The target is a KTSC domain-containing protein from Haladaptatus pallidirubidus, possibly a single domain of it. The site is a patchwork of loop, strand and helix residues, mixing charged side chains with hydrophobic ones, and the binder is an antibody Fv. All structures and binding outcomes here come from computation, not measurement.

Target: MPNQQPISALESTPDEIRVNLGEWVRVQSSNIHRVSYSKFDQVLAIEFHGGREYWYRGVPESIWEGLLAASSKGGYHHQNIKWDFPYVQVRGP

Starting Fv: VH: EVQLVESGGGLVQPGGSLRLSCAASGYTITERGMNWVRQAPGKGLEWVGWIRPRSGLTTYAADFKRRFTFSLDTSKSTAYLQMNSLRAEDTAVYYCAKVAVVDEKGAEILDVWGQGTLVTVSS VL: DIQMTQSPSSLSASVGDRVTITCSASQDVYRFLNWYQQKPGKAPKVLIYFANRLQSGVPSRFSGSGSGTDFTLTISSLQPEDFATYYCQQDWGSPYTFGQGTKVEIK

This is the structural model for those sequences.
Amino acid sequence: MPNQQPISALESTPDEIRVNLGEWVRVQSSNIHRVSYSKFDQVLAIEFHGGREYWYRGVPESIWEGLLAASSKGGYHHQNIKWDFPYVQVRGP
Amino acid sequence: EVQLVESGGGLVQPGGSLRLSCAASGYTITERGMNWVRQAPGKGLEWVGWIRPRSGLTTYAADFKRRFTFSLDTSKSTAYLQMNSLRAEDTAVYYCAKVAVVDEKGAEILDVWGQGTLVTVSS
Amino acid sequence: DIQMTQSPSSLSASVGDRVTITCSASQDVYRFLNWYQQKPGKAPKVLIYFANRLQSGVPSRFSGSGSGTDFTLTISSLQPEDFATYYCQQDWGSPYTFGQGTKVEIK
Repeated sequence: MPNQQPISALESTPDEIRVNLGEWVRVQSSNIHRVSYSKFDQVLAIEFHGGREYWYRGVPESIWEGLLAASSKGGYHHQNIKWDFPYVQVRGP
Repeated sequence: EVQLVESGGGLVQPGGSLRLSCAASGYTITERGMNWVRQAPGKGLEWVGWIRPRSGLTTYAADFKRRFTFSLDTSKSTAYLQMNSLRAEDTAVYYCAKVAVVDEKGAEILDVWGQGTLVTVSS
Repeated sequence: DIQMTQSPSSLSASVGDRVTITCSASQDVYRFLNWYQQKPGKAPKVLIYFANRLQSGVPSRFSGSGSGTDFTLTISSLQPEDFATYYCQQDWGSPYTFGQGTKVEIK
């Protein structure tokens, strides 16, 4: 199908973030579905059950490694990620 | 009103140590932690690092990792910068600064700064 | 670390001139770029955040533009109180590096 987009709808997003995330890792958690990380961009992506997806920036690799190793992914997120790093919701309601 | 007050600067010999304090009022230091920025005389601003409030994770610009240590005392609403193995090039005014999130994309600025405290490293 | 390079390192201009300062990042910082003003003996203050958004209380003669790696601060009509040093700073990735500064002197 040819691309017939209105000009005005496309002009509103010059600040789109394009991060090359690593392979997504599915985790066992009541809240978190899967996680991914970009070492180059220092971006941690978290997708929750239900499809909401957040990107946290300025996240060192040690936090990513700790998340993968944690027995409670949701607890680790709350303690070490949620309140310490700036984030944006990229998908979901 | 948010206020940040640095203290602990002074004259120290090369190889020495110094501990700077940043007392915060009107700001809950456990919310966003504290940033440190320095400025050598006649030179530009240099971000030294950040201590995060919940995890206590510290992030340093590469030149400082080995010699500088941040800490927080949340009961006193005070951040600390411990400087060891000081060199002449560490002579600078040291600022503490708080971050504010100013946009829906999570943009951050250093919106409140202390007055700075001078550290002079000289023999 | 993301390197921030400002140009020029200093400039002289007359009251009423249009002044342009550039900042280049060593990698994509999207729009996570801030501009600070510092007057002698004072701590810096933010002028522009997120590349082009004016901080509250800052005169409208200040504006910012750019995204990705190349950014510009513009003062449309230089005033005597604009004598200061200007710094860009990226907040995309840690460490949150500053440019080396641009000193603006009034002729």

Numbering is sequential along each chain. Each variant is built on, and compared with, the best design so far, called the parent sequence.

## Heavy-chain L57→G

Heavy-chain L57, in CDR-H2, lies against target P60, I63 and F85. Following L57→G, the Fv is predicted to bind more strongly. Glycine makes no lasting contact, but heavy-chain P53 now meets target D84, and heavy-chain R54 hydrogen-bonds to target H78. Removing the leucine may let the loop settle better. This becomes the parent sequence.

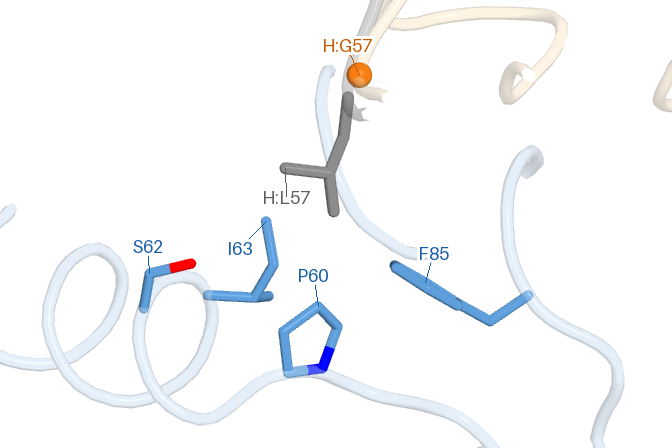
Heavy-chain L57→G near target P60, I63 and F85, with the old side chain gray, the new one orange and target residues blue. In every panel, a dashed line is a polar contact in that particular model; the text counts only contacts that most of the models share.

## Light-chain Y30→L

Light-chain Y30, in CDR-L1, touches target E16 and I17 and hydrogen-bonds to the R18 backbone. In the Y30→L variant, predicted recognition is far poorer. No reliable pose emerges, so any explanation is tentative, but leucine offers neither a flat ring nor a side-chain hydrogen bond. Tyrosine stays.

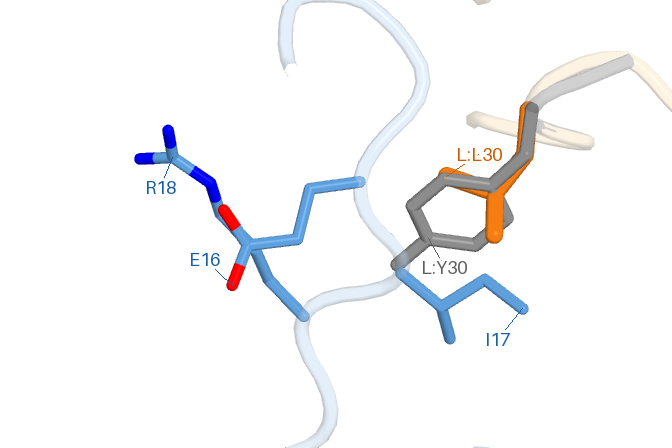
Light-chain Y30→L, laid onto the parent's pose, beside target E16, I17 and R18.

## Heavy-chain E104→L/G106→P

In CDR-H3, E104 grazes target Y87 and V88, while G106 makes a backbone hydrogen bond to target R57. Predicted binding goes down sharply with E104→L/G106→P. The pose moves, L104 finds no steady partner, and P106 only brushes target P86. The R57 hydrogen bond disappears, as do the light-chain D91 salt bridge to R57 and heavy-chain contacts with target F85 and V88. Proline's rigid backbone could be responsible, but neither swap is tested alone. Both are dropped.

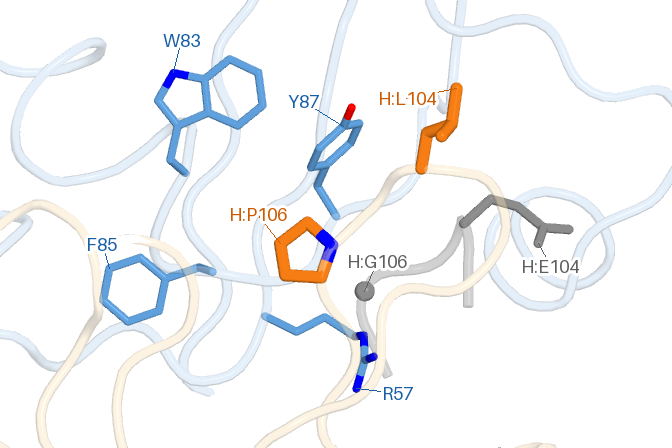
Heavy-chain E104→L/G106→P with target R57, W83, F85 and Y87.

## Heavy-chain R54→I

This CDR-H2 arginine hydrogen-bonds to target H78, rests on Q79 and W83, and makes a backbone hydrogen bond to D84. Predicted affinity after R54→I is reduced. Isoleucine keeps the W83 and D84 interactions but loses H78 and Q79, probably because it is too short and has no polar tip. Arginine is retained.

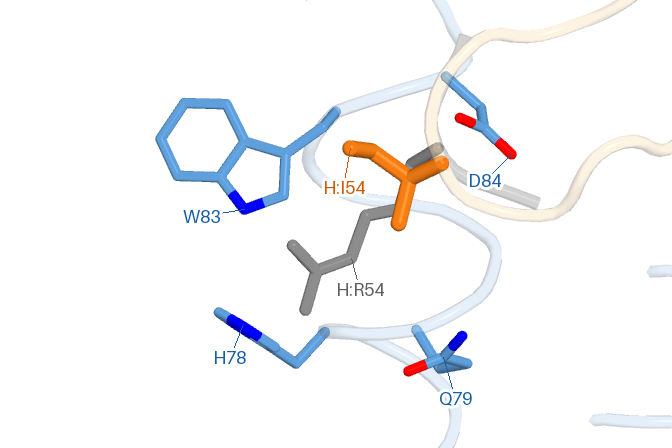
Heavy-chain R54→I beside target H78, Q79, W83 and D84.

## Heavy-chain S55→R / light-chain F32→Q

Heavy-chain S55 touches target N80 and hydrogen-bonds to D84 through both backbone and side chain. Light-chain F32 sits on target I17 and R57. The S55→R/F32→Q variant shows much poorer predicted binding, with no dependable pose. Arginine may crowd the serine's spot, or glutamine may be a poor substitute for the ring; the pair cannot tell us which. The parent sequence stands.

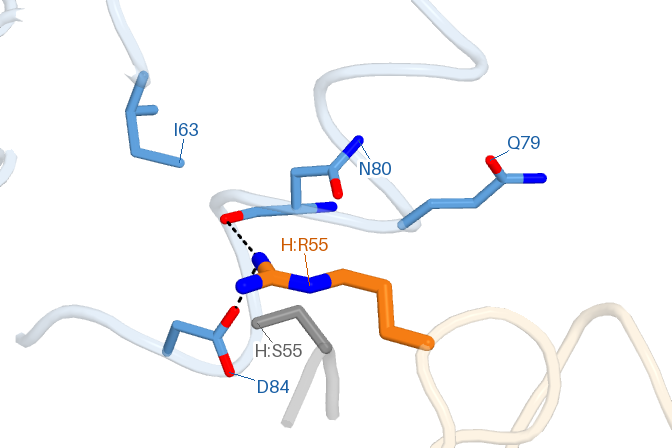
Heavy-chain S55→R near target I63, Q79, N80 and D84.

## Light-chain Y30→H

Light-chain Y30 again starts out against target E16 and I17, hydrogen-bonded to the R18 backbone. Following Y30→H, the Fv is expected to bind more strongly. Histidine keeps I17 and the hydrogen bond while letting go of E16. Taken with the leucine result, this suggests a preference for a polar aromatic ring, although the contacts don't explain why histidine beats tyrosine. H30 joins the parent sequence.

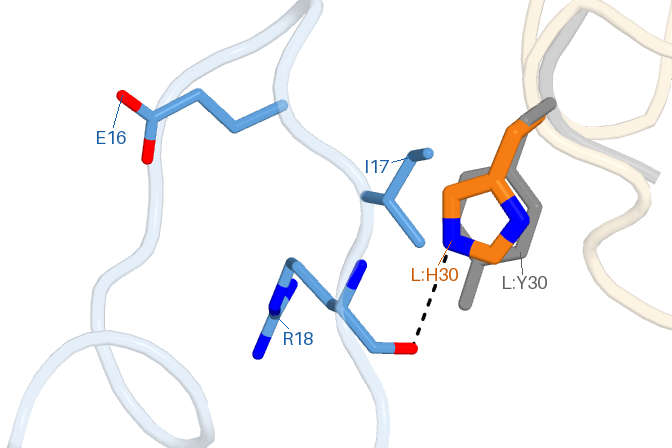
Light-chain Y30→H next to target E16, I17 and R18.

## Heavy-chain E104→Y / light-chain S94→Q

Heavy-chain E104 only skims target Y87 and V88, and light-chain S94, in CDR-L3, makes a backbone hydrogen bond to target Q42. In the E104→Y/S94→Q variant, modelled recognition is better. Y104 lightly touches target P6, I7, T13 and V88, while Q94 keeps the Q42 bond and adds contact with G58. Either larger side chain might help by covering more surface, so credit stays with the pair. Both are carried forward.

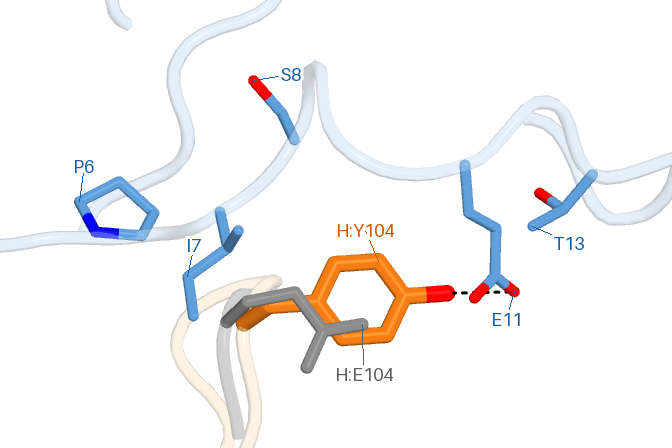
Heavy-chain E104→Y, with the old binder laid onto the new pose, near target P6, I7 and T13.

## Heavy-chain K105→F/G106→Q

In CDR-H3, K105 leans on target V88, and the G106 backbone bonds to target R57. With K105→F/G106→Q, predicted binding falls steeply. F105 trades V88 for target P14. Q106 keeps the R57 bond, touches P86 and Y87 and hydrogen-bonds to the Y87 backbone, but heavy-chain W50 loses target F85. The added bulk may disturb how the loop sits. Neither swap is kept.

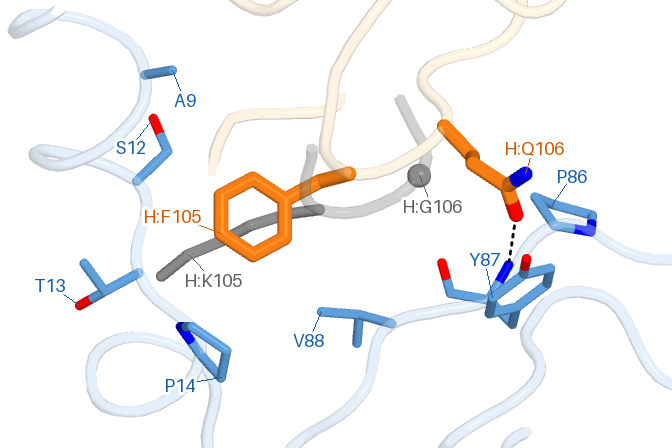
Heavy-chain K105→F/G106→Q with target P14, P86, Y87 and V88.

## Heavy-chain G106→Q

Here only G106, with its backbone bond to target R57, is changed. Computed affinity after G106→Q is reduced. Glutamine preserves that bond and reaches target P86 and Y87, yet heavy-chain W50 again comes off target F85. A side chain here seems to gain local contacts at a cost elsewhere, so glycine stays.

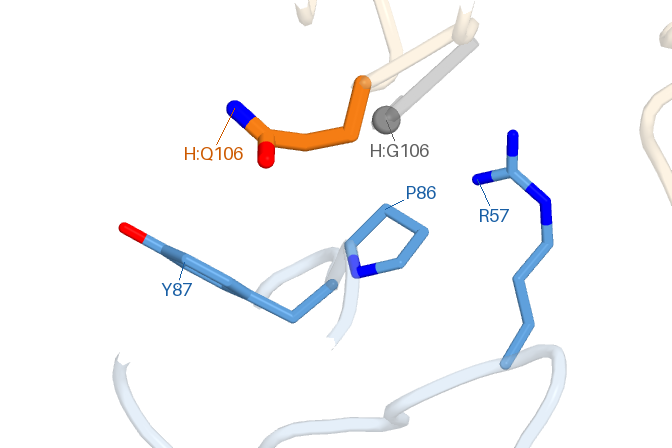
Heavy-chain G106→Q beside target R57, P86 and Y87.

## Heavy-chain K105→F

Now K105, which rests on target V88, is swapped alone. The K105→F variant shows far poorer predicted binding. The ring lands on target S12 and I17 instead, and heavy-chain R54 loses its bond to target H78. Phenylalanine leaves V88 in both variants that carry it, suggesting that a slim, flexible chain fits better. Lysine remains.

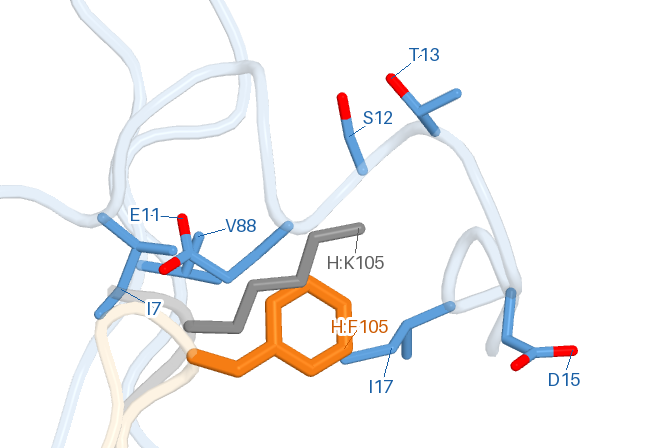
Heavy-chain K105→F among target S12, I17 and V88.

## Heavy-chain S55→D

Heavy-chain S55 holds target D84 through backbone and side-chain hydrogen bonds. Following S55→D, the Fv is predicted to bind much more weakly. Both bonds vanish, and two negative charges now sit close together. Heavy-chain P53 loses D84 too, and heavy-chain R54, though it now lies against D84, loses its hydrogen bonds to that residue and H78. Repulsion probably unsettles the loop. The swap is discarded.

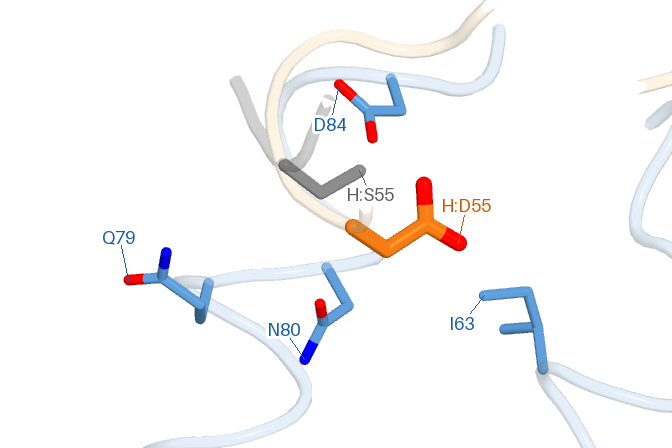
Heavy-chain S55→D near target Q79, N80 and D84.

## Light-chain F32→K/D91→E

Light-chain F32 covers target I17 and R57, while D91, in CDR-L3, engages R57 with a salt bridge and a backbone hydrogen bond. In the F32→K/D91→E variant, predicted recognition is much poorer. E91 keeps both interactions, whereas K32 loses I17 and brings a positive charge up against R57. That makes lysine the likelier cause, though the swaps aren't separated. The parent sequence is unchanged.

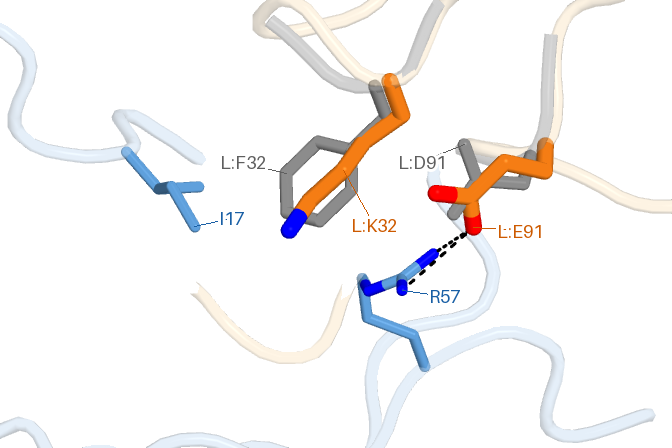
Light-chain F32→K/D91→E with target I17 and R57.

## Light-chain F32→L

The F32 ring spans target I17 and R57. Predicted binding goes down with F32→L. Leucine still touches R57 but no longer I17. Being hydrophobic is apparently not enough, and a ring broad enough to reach both would also fit the glutamine and lysine results. Phenylalanine is kept.

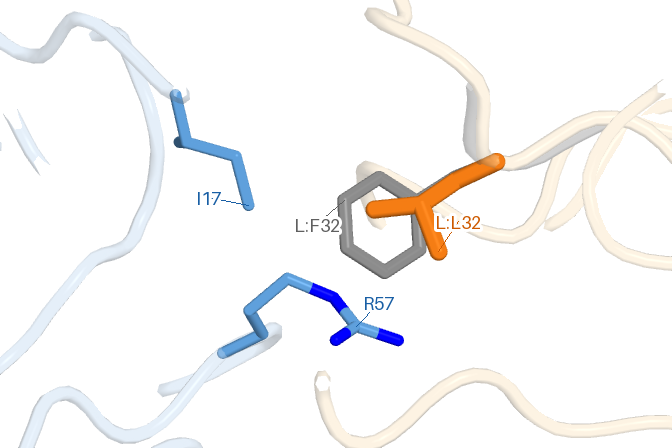
Light-chain F32→L beside target I17 and R57.

## Light-chain D91→T

Light-chain D91 has both a salt bridge and a backbone hydrogen bond to target R57. Predicted affinity after D91→T is about unchanged. Threonine keeps only the backbone bond, which suggests the charge pairing is dispensable. With no clear gain, the parent sequence keeps aspartate.

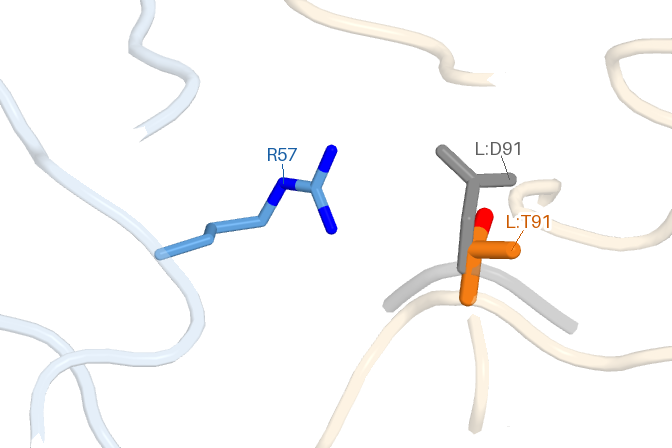
Light-chain D91→T next to target R57.

## Light-chain D91→G

This swap removes the side chain that salt-bridges to target R57 altogether. The D91→G variant shows much poorer predicted binding. The backbone bond survives, but the pose shifts and light-chain Q94 loses target G58. Since threonine manages without the charge, the likely problem is lost bulk or a floppier CDR-L3. Aspartate stays.

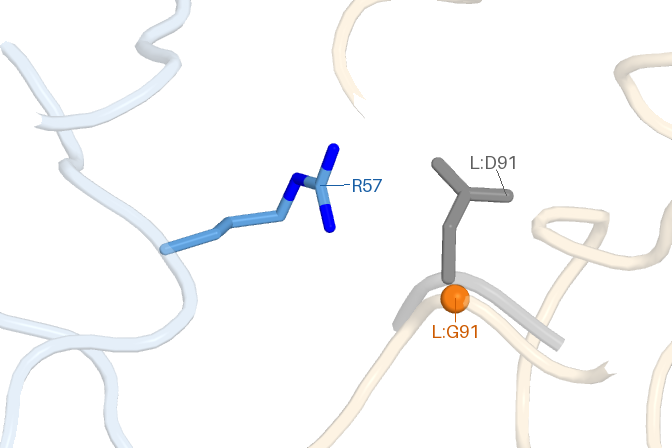
Light-chain D91→G next to target R57.

## Light-chain R31→L

Light-chain R31, in CDR-L1, makes only glancing contact with target D15. Following R31→L, the Fv is expected to bind about as strongly as before. Leucine has no steady partner, while heavy-chain S55 picks up target N80. Position 31 appears peripheral, and the swap is not adopted.

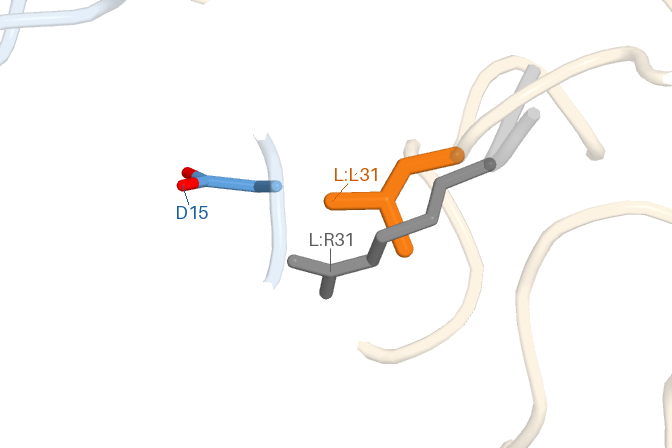
Light-chain R31→L near target D15.

## What this target wants

The best design combines heavy-chain L57→G/E104→Y with light-chain Y30→H/S94→Q. It is predicted to bind far better than the starting Fv, with a confidently modelled interface.

Final Fv: VH: EVQLVESGGGLVQPGGSLRLSCAASGYTITERGMNWVRQAPGKGLEWVGWIRPRSGGTTYAADFKRRFTFSLDTSKSTAYLQMNSLRAEDTAVYYCAKVAVVDYKGAEILDVWGQGTLVTVSS VL: DIQMTQSPSSLSASVGDRVTITCSASQDVHRFLNWYQQKPGKAPKVLIYFANRLQSGVPSRFSGSGSGTDFTLTISSLQPEDFATYYCQQDWGQPYTFGQGTKVEIK

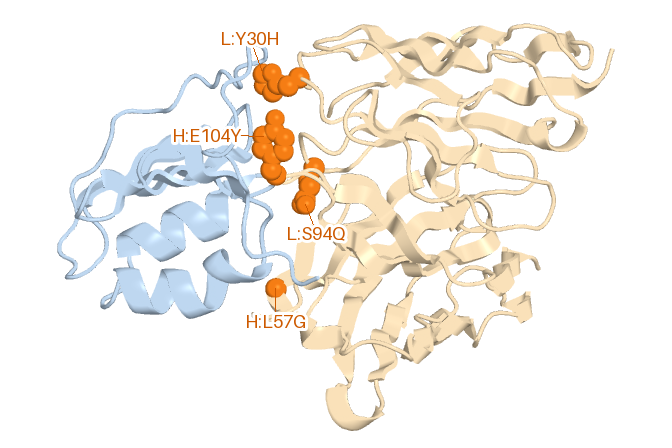
The final complex, target pale blue and binder pale orange, with side chains that differ from the start as orange spheres.

Around target I17 and R57, the predictions favor rings: light-chain F32 across both, and histidine at light-chain 30 against I17, although its R18 hydrogen bond is not seen in the final model. Light-chain W92, never varied, also covers this patch. Light-chain 91 seems to need a side chain but not a charge.

Around target H78, W83 and D84, they favor a long polar residue at heavy-chain 54, a small neutral hydrogen-bonding one at 55, and glycine over leucine at 57. Heavy-chain W50 and R52, also untested, rest on target F85. In CDR-H3, lysine at 105 and glycine at 106 are preferred, while heavy-chain Y104 and light-chain Q94 are supported only as a pair.

The predictions argue against an acid facing target D84, extra bulk at heavy-chain 105 or 106, leucine in place of the CDR-L1 rings, glycine at light-chain 91 and, less certainly, a positive charge beside target R57.